# Editing an antibody against a Microbacterium DUF222 protein

A tyrosine on one of the target's helices meets loops from both chains of an antibody. Around it lie small and greasy side chains, with several acidic residues at the edges. The target is a DUF222 domain-containing protein from Microbacterium, possibly just one domain of it, and the binder is an antibody Fv. Every structure here is computed, and every change in binding is a model's prediction rather than a measurement.

Target sequence: MNTTTPGNPDSIVARDHLEDVVDRLADVVDGLLKGHEEVSCMLEFDQAEALAEVLYAGHHADAAARLMHRWVLTEPDWNDDPEQAATARSWLAISVAPSELDDLDG

Starting antibody: VH: EVQLVQSGAEVKKPGSSVKVSCKASGYTFTKYHMNWVRQAPGQGLEWMGEIDPGSGEAFYAQKFQGRVTITADKSTSTAYMELSSLRSEDTAVYYCARNLVKGPLGGGFAYWGQGTTVTVSS VL: DIQMTQSPSSLSASVGDRVTITCRISENKYGNIAWYQQKPGKAPKLLIYAATSLEDGVPSRFSGSGSGTDFTLTISSLQPEDFATYYCQHIERGSSTFGQGTKLEIK

Structure prediction before any mutation:
């Protein structure tokens, strides 16, 4: 996060709290995905993307990529819309090997 | 059709500032980050910074931190890049470029303005 | 800051040749790799995003590969219109870095 410099006590406290709650969100998302593969298929793309963006902003880019990867694996028409597909691939590229990305094109 | 139209060429003296505009059309301006890239004659591409026009949050390459200001006007769908304390080595073509996809990852810069030549000479 | 080293800096090739351009980044923790083609006097054109994904409208002779810190753009059979300068790019939230470019010239 390059746009805010610590130096205001209220800003420092608010940022620490946000990081803490996003840390907890990342744990919850990973836990749900590990034990409940069906949870990701209940999400629409916009919902999955919104979660990924929050996780990424909170310094959990790997969790964001894992969420998006699970969504792609459970959504049979993820590749139908070109912009949706490009967005999904961009998230997956953070932590998924390029050979695995090629396999998704299937 | 996505279009990025930049302001015209500028000739500037050392020590002055330049402000280049980039008017976007054909898409929802606030959904995609806008980037600024420059290219000096015979040289490679150099990323200067980006802005999220929805929030107004801007990010800058370390080299330009303190000299560049990137802003966006949602009402006119226009992004701006202002570079201050100009030197002769700032002579370059300046491009605005939009990310391929929404959000901060962007996927690469799919749409580019036509470029604005800025010449800094005494 | 991410450092991007592109090789070779220039390359001579004939129509029909297989061409490989390599890009190494100092680290790749939270980002994507893109490849661009640029012809003189023109803005760059996006070829590849997410390291391996072909942008819409780009000929299939272009492909991207690699992982971690080492990435490659390949042109399987060079065409006359492919003589240009090629750039790799690393993109992460709030930061981006271009390689220094590879000029591909006709032999």
């Amino acid at each position: 996060m390059n746009t805010t410099t610590p130096g205001n006590p209220d800003s420092i406290v608010a940022r620490d709290h946000l990081e803490d709650v996003v840390d907890r969100l990342a744990d919850v998302v990973d836990g749900l995905l590990k034990g409940h593969e069906e949870v990701s298929c209940m999400l629409e793309f916009d919902q999955a993307e919104a979660l990924a963006e929050v996780l990424y902003a909170g310094h959990h880019a790997d969790a964001a990529a894992r969420l998006m990867h699970r969504w792609v694996l459970t959504e049979p028409d993820w590749n139908d819309d070109p912009e949706q597909a490009a967005t999904a691939r961009s998230w997956l590229a953070i932590s998924v090997a390029p050979s695995e990305l090629d396999d998704l094109d299937g | 059709e996505v279009q990025l139209v930049q302001s015209g060429a500028e000739v500037k003296k050392p020590g002055s500032s330049v402000k280049v505009s980039c008017k976007a059309s054909g898409y929802t301006f606030t959904k995609y980050h806008m980037n600024w890239v420059r290219q000096a004659p015979g040289q490679g591409l150099e990323w200067m910074g980006e802005i999220d026009p929805g929030s107004g949050e801007a990010f800058y390459a370390q080299k330009f931190q303190g000299r560049v200001t990137i802003t966006a006007d949602k009402s006119t769908s226009t992004a701006y890049m202002e570079l201050s304390s100009l030197r002769s080595e700032d002579t370059a073509v300046y491009y605005c470029a939009r990310n391929l996809v929404k959000g901060p990852l962007g996927g690469g810069f799919a749409y580019w303005g036509q470029g604005t030549t800025v010449t800094v000479s005494s | 800051d991410i450092q991007m080293t592109q090789s070779p800096s220039s390359l001579s090739a004939s129509v029909g040749d297989r061409v490989t351009i390599t890009c190494r980044i100092s680290e790749n923790k939270y980002g994507n790799i893109a490849w661009y083609q640029q012809k003189p006097g023109k803005a760059p054109k996006l070829l590849i995003y997410a390291a391996t994904s072909l942008e819409d409208g780009v000929p299939s002779r272009f492909s991207g590969s690699g992982s971690g810190t080492d990435f490659t753009l390949t042109i399987s059979s060079l065409q006359p219109e492919d003589f240009a300068t090629y750039y790799c790019q690393h993109i992460e939230r709030g930061s981006s870095t271009f390689g220094q470019g590879t000029k591909l010239e006709i032999k």

Numbering runs sequentially along each chain. Antibody residues are marked heavy or light, and all others belong to the target. At the start, heavy CDR-H3 covers Y56 and the stretch from A86 to I94, with heavy L105 against Y56, S90, W91 and I94. Each design is compared with the parent, the best design so far.

## Heavy P104I + light Y30N

Q: Heavy P104 in CDR-H3 rests on E53 and Y56, and light Y30 in CDR-L1 on A61 and I94. With heavy P104I + light Y30N, should we expect improvement?

A: Yes, predicted binding improves, and this design becomes the parent. Heavy I104 lies against Y56, while light N30 only grazes I94 and S95. Isoleucine may suit the aromatic ring, but these contacts don't explain the gain, and neither edit can claim it alone.

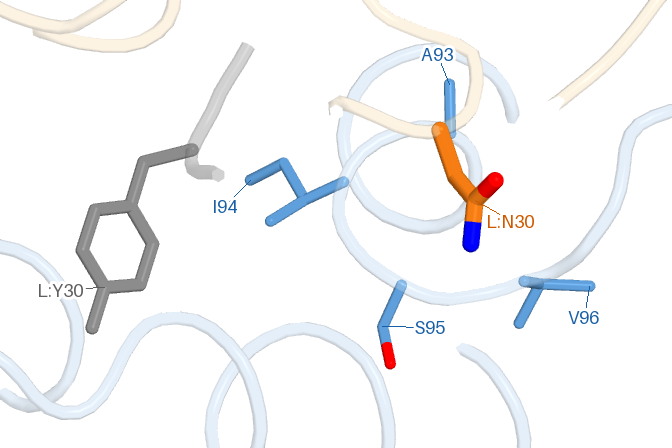
Light Y30N near A93, I94, S95 and V96, with the old binder overlaid on the new pose, the old side chain gray, the new one orange and target residues blue. These views use one predicted model apiece and draw its polar contacts as dashes; the text goes by what most predictions agree on, which may be fewer bonds.

## Heavy G107Y

Q: Heavy G107 in CDR-H3 just brushes S90. Is heavy G107Y predicted to bind more strongly?

A: No, it is predicted to bind far more weakly. The model cannot place the antibody reliably. A tyrosine ring may be too bulky this close to the helix.

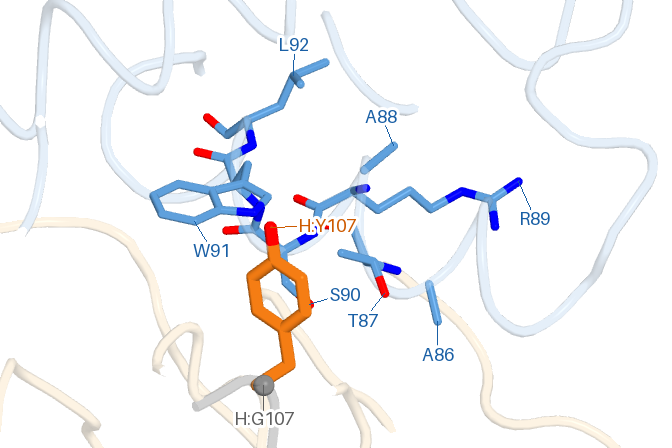
Heavy G107Y overlaid on the parent's pose, beside target residues A86 to L92.

## Heavy G103K

Q: Heavy G103 in CDR-H3 makes faint contact with E53. True or false: heavy G103K changes predicted binding very little.

A: False; predicted binding deteriorates sharply, and no dependable pose emerges. Lysine looks like a natural partner for glutamate, but the loop may need the backbone angles that glycine allows.

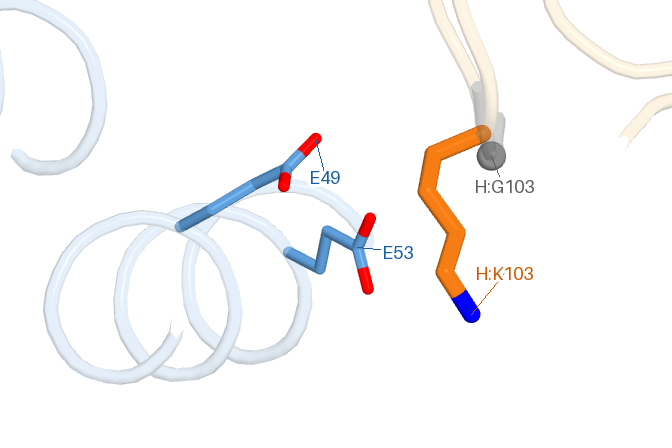
Heavy G103K with E49 and E53.

## Light T52N

Q: Light T52 in CDR-L2 leans on P98 and hydrogen-bonds to D102. What would you expect from light T52N?

A: Expect roughly unchanged binding, so the parent stays. Light N52 keeps the bond to D102 and swaps packing on P98 for a hydrogen bond to its backbone. Either small polar residue seems to serve.

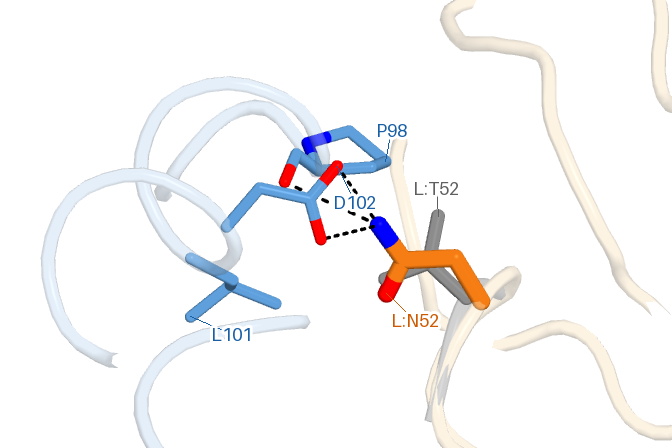
Light T52N with P98, L101 and D102.

## Light R93V

Q: Light R93 in CDR-L3 lies against Y56 and shares a backbone hydrogen bond with it. Should light R93V improve the binder?

A: No, expect no meaningful change, and the parent stays. Valine still touches Y56, though the hydrogen bond is gone. Arginine's charge appears to matter little here.

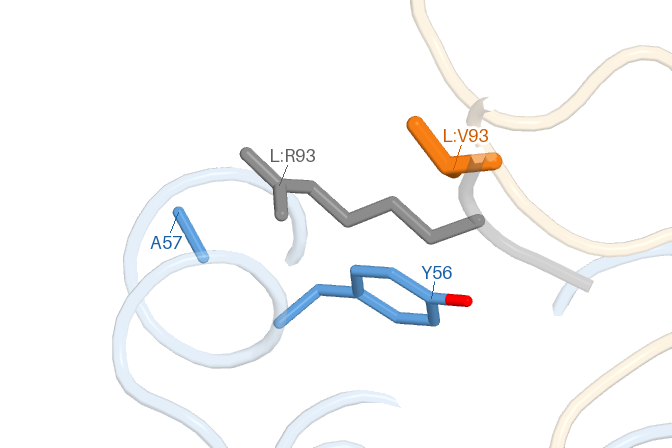
Light R93V with Y56 and A57.

## Heavy V101Y + I104F

Q: In CDR-H3, heavy V101 sits on A86 and T87, and heavy I104 on Y56. Is heavy V101Y + I104F predicted to bind more strongly?

A: No, predicted binding is much weaker, and the pose is uncertain. Two added rings may overcrowd the loop, though either edit could be responsible.

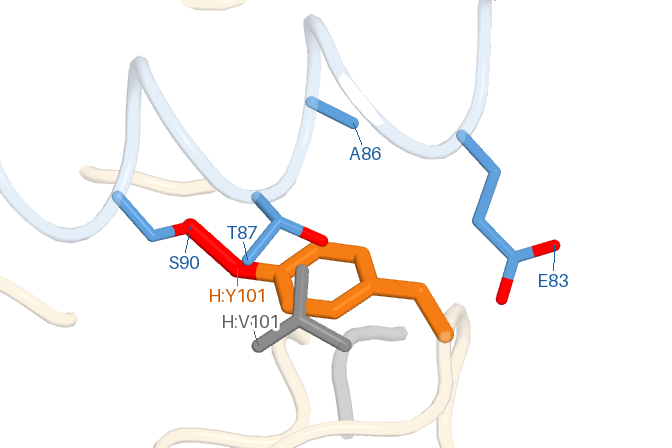
Heavy V101Y with E83, A86, T87 and S90.

## Light G31D

Q: Light G31 in CDR-L1 skims A93. True or false: light G31D changes predicted binding very little.

A: False; predicted binding declines, with no trustworthy pose. Aspartate adds bulk and charge beside a nonpolar residue and restricts the backbone, any of which might hurt.

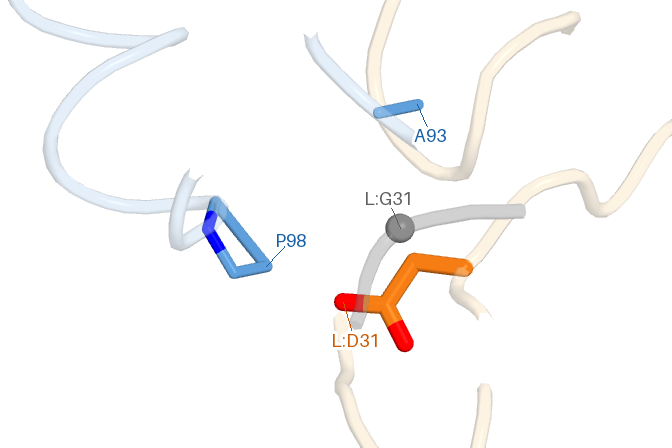
Light G31D with A93 and P98.

## Heavy Y32I + light N32K

Q: Heavy Y32 in CDR-H1 packs against E83 and hydrogen-bonds to it, while light N32 in CDR-L1 grazes A93. What would you expect from heavy Y32I + light N32K?

A: Expect much weaker binding. The model finds no convincing placement. Isoleucine cannot replace tyrosine's hydrogen bond, and lysine may be too long for its spot, but the two effects can't be separated.

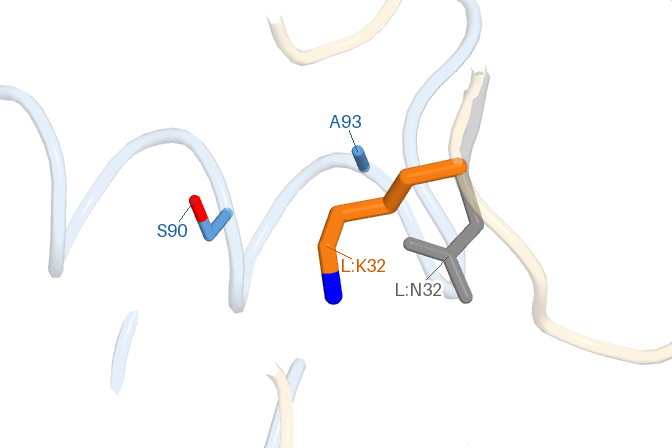
Light N32K with S90 and A93.

## Heavy L100F + light Y49R

Q: Heavy L100 in CDR-H3 and light Y49 in the framework both rest on A86, and light Y49 also packs against R89 and hydrogen-bonds to it. Should heavy L100F + light Y49R improve the binder?

A: No, expect a large decline, and the pose is unresolved. An arginine facing R89 could repel it, and phenylalanine could crowd A86. Either or both may be at work.

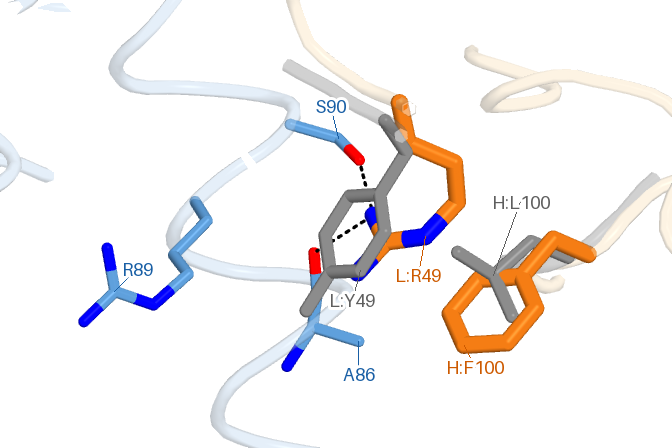
Light Y49R and heavy L100F with A86, R89 and S90.

## Light R93Y

Q: The parent still has light R93 against Y56, with its backbone hydrogen bond. Is light R93Y predicted to bind more strongly?

A: No, it appears comparable, and the parent stays. Tyrosine keeps both interactions and reaches A57, while heavy I104 gains a backbone hydrogen bond to E53. With arginine, valine and tyrosine faring alike, this position seems permissive.

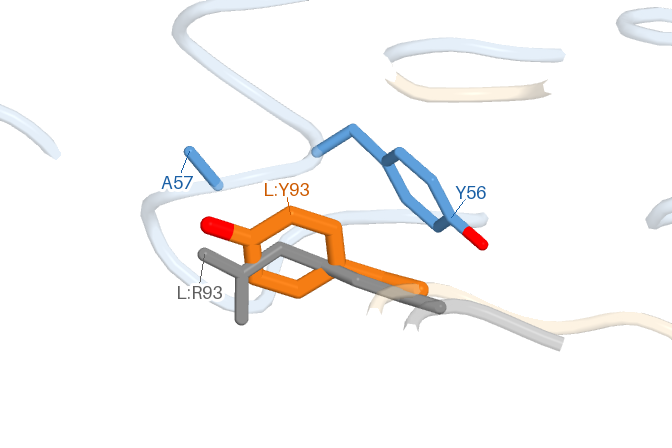
Light R93Y with Y56 and A57.

## Light G31I

Q: Light G31 has only its passing contact with A93. True or false: light G31I changes predicted binding very little.

A: False; predicted binding falls, and the placement is unreliable. Since isoleucine and aspartate both do poorly, space or backbone shape is a likelier reason than charge.

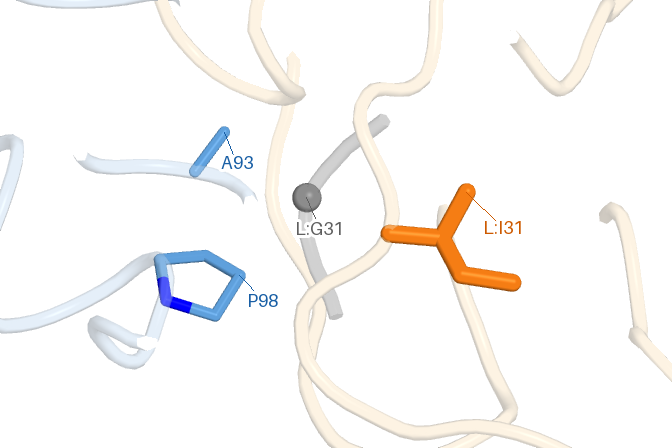
Light G31I with A93 and P98.

## Heavy Y32G + light S53T

Q: Heavy Y32 holds E83 through packing and a hydrogen bond, and light S53 in CDR-L2 brushes R89. What would you expect from heavy Y32G + light S53T?

A: Expect far weaker binding, with no settled pose. Removing the whole tyrosine side chain is a likelier cause than adding a methyl to serine, although neither edit is tested alone.

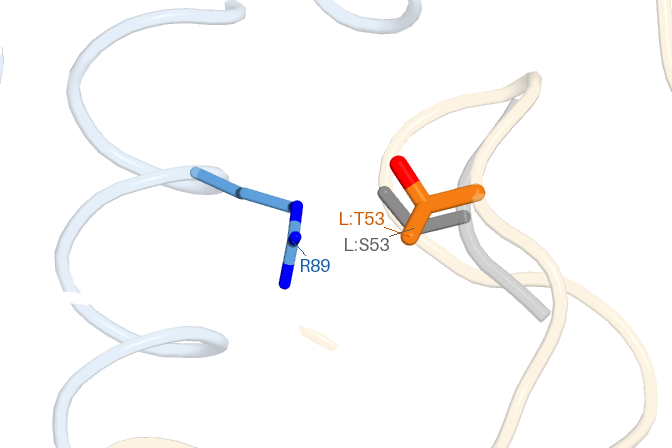
Light S53T with R89.

## Heavy V101I

Q: Heavy V101 lies across A86 and T87. Should heavy V101I improve the binder?

A: Yes, improvement is expected, and this becomes the parent. Isoleucine touches the same two residues. It keeps valine's branched shape and adds one carbon, which probably fills the space against the helix more snugly.

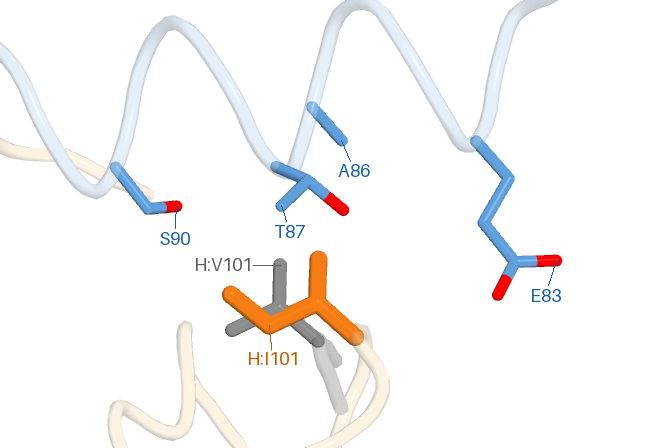
Heavy V101I with E83, A86, T87 and S90.

## Light A51I

Q: Light A51 in CDR-L2 has no consistent contact with the target. Is light A51I predicted to bind more strongly?

A: No, it is predicted to bind more weakly. Light I51 reaches A93 and light N30 settles on I94, but heavy I104 loses packing against E53 and light Y49 loses its hydrogen bond to R89. The branched side chain may nudge the antibody away from more useful contacts.

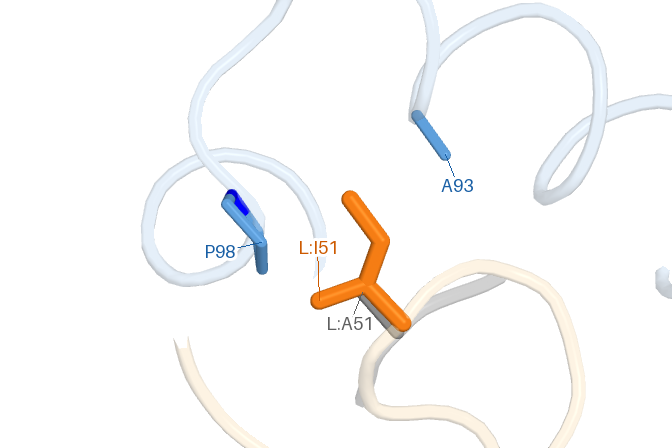
Light A51I with A93 and P98.

## Heavy Y32R + G107N

Q: Heavy Y32 packs and hydrogen-bonds against E83, and heavy G107 skims S90. True or false: heavy Y32R + G107N changes predicted binding very little.

A: False; predicted binding drops steeply. Heavy R32 forms a salt bridge with E83, heavy K102 forms another with E49, and heavy N107 packs against S90 and hydrogen-bonds to it. However, light Y49 loses its bond to R89, and light A50 its packing there. The new polar contacts may come at the cost of the light chain's fit, with neither edit singled out.

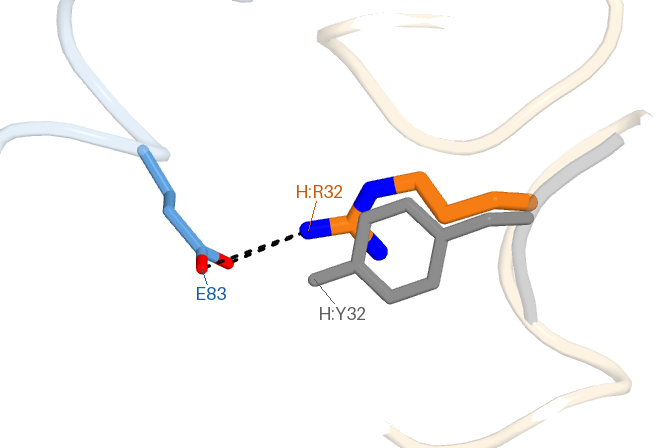
Heavy Y32R with E83.

## Heavy G107Q + light G31S

Q: Heavy G107 grazes S90, and light G31 grazes A93 and I94. What would you expect from heavy G107Q + light G31S?

A: Expect weaker binding. Heavy Q107 hydrogen-bonds to S90, and light S31 only brushes A93. Light N30 shifts from A61 to I94, while light N32 loses both its packing on S90 and its bond to that backbone. Filling either glycine's space may displace CDR-L1.

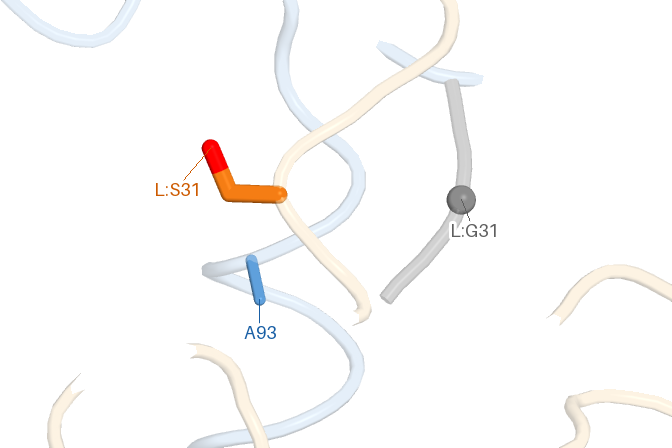
Light G31S beside A93, with the old binder overlaid on the new pose.

## Heavy K102P

Q: Heavy K102 in CDR-H3 makes slight contact with E49 and E83. Should heavy K102P improve the binder?

A: No, expect a decline. Proline rests on E83, and heavy K31 gains a salt bridge to it, so the contacts don't explain the loss. Stiffening the loop or removing a positive charge near two glutamates might.

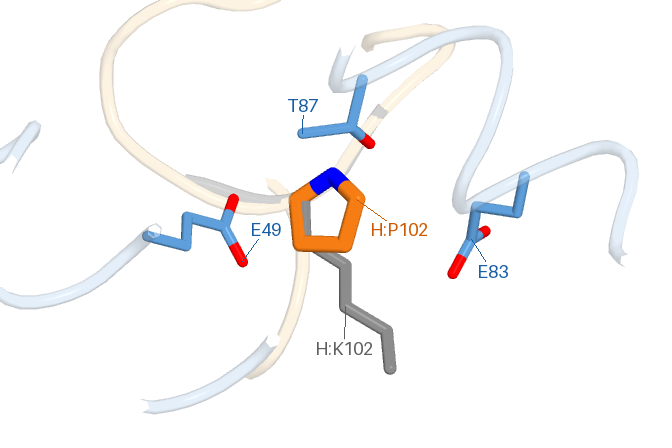
Heavy K102P with E49, E83 and T87.

## Light A51K + D56E

Q: In CDR-L2, light A51 makes no steady contact, and light D56 brushes P82. Is light A51K + D56E predicted to bind more strongly?

A: Yes, it is predicted to bind more strongly and becomes the parent. Light K51 lies against A93 and hydrogen-bonds to its backbone, while light E56 still only brushes P82. Packing on S90 passes from light N32 to light A50. Unlike isoleucine, lysine is flexible and has a polar tip, which may help here, but the gain belongs to the pair.

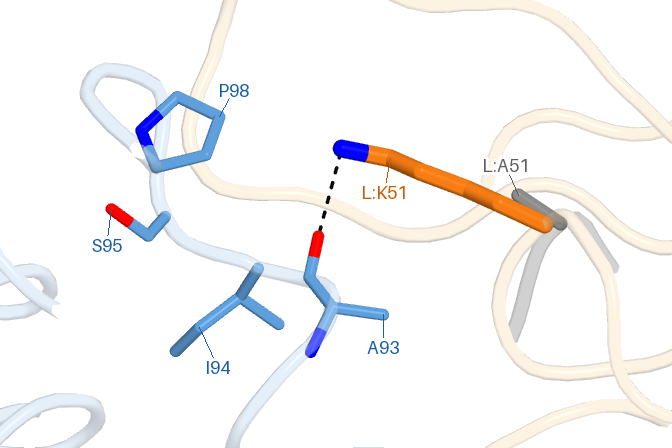
Light A51K with A93, I94, S95 and P98.

## The resulting antibody

The best design carries heavy V101I + P104I and light Y30N + A51K + D56E. It is predicted to bind far better than the start, although the modelled interface is only moderately confident.

Final antibody: VH: EVQLVQSGAEVKKPGSSVKVSCKASGYTFTKYHMNWVRQAPGQGLEWMGEIDPGSGEAFYAQKFQGRVTITADKSTSTAYMELSSLRSEDTAVYYCARNLIKGILGGGFAYWGQGTTVTVSS VL: DIQMTQSPSSLSASVGDRVTITCRISENKNGNIAWYQQKPGKAPKLLIYAKTSLEEGVPSRFSGSGSGTDFTLTISSLQPEDFATYYCQHIERGSSTFGQGTKLEIK

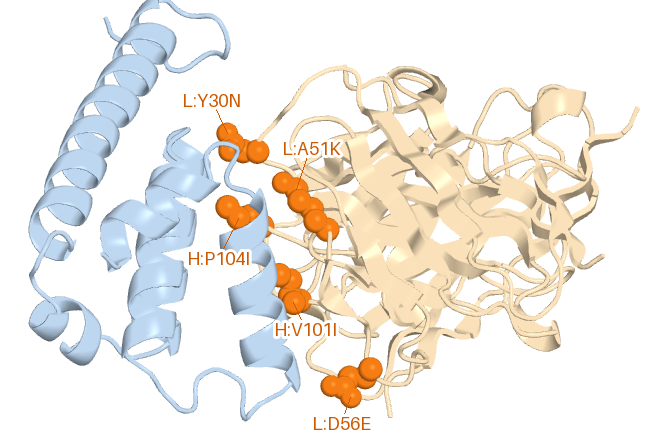
The whole final complex, with the target pale blue, the binder pale orange and side chains that differ from the start as orange spheres.

## What this target wants

The predictions favor an aliphatic CDR-H3. Heavy L100 and I101 cover A86, with heavy I101 also on T87, heavy I104 meets E53 and Y56, and heavy L105 spans Y56, S90, W91 and I94. One extra carbon at heavy 101 is predicted to help, whereas every design adding aromatic rings to this loop fares much worse.

Around that core, they favor hydrogen-bonding side chains. Heavy Y32 pairs with E83 and light Y49 with R89, and designs replacing either tyrosine decline, though always alongside another edit. In the final model, light N30 bonds to D62 and the I94 backbone, light N32 to the S90 backbone, and light K51 to the A93 backbone. Light 52 accepts threonine or asparagine, and light 93 tolerates quite different side chains.

The predictions argue against replacing the glycines at heavy 103, heavy 107 and light 31, and against proline at heavy 102 or isoleucine at light 51. They also discourage chasing new salt bridges at the expense of the light chain's hold on R89 and S90.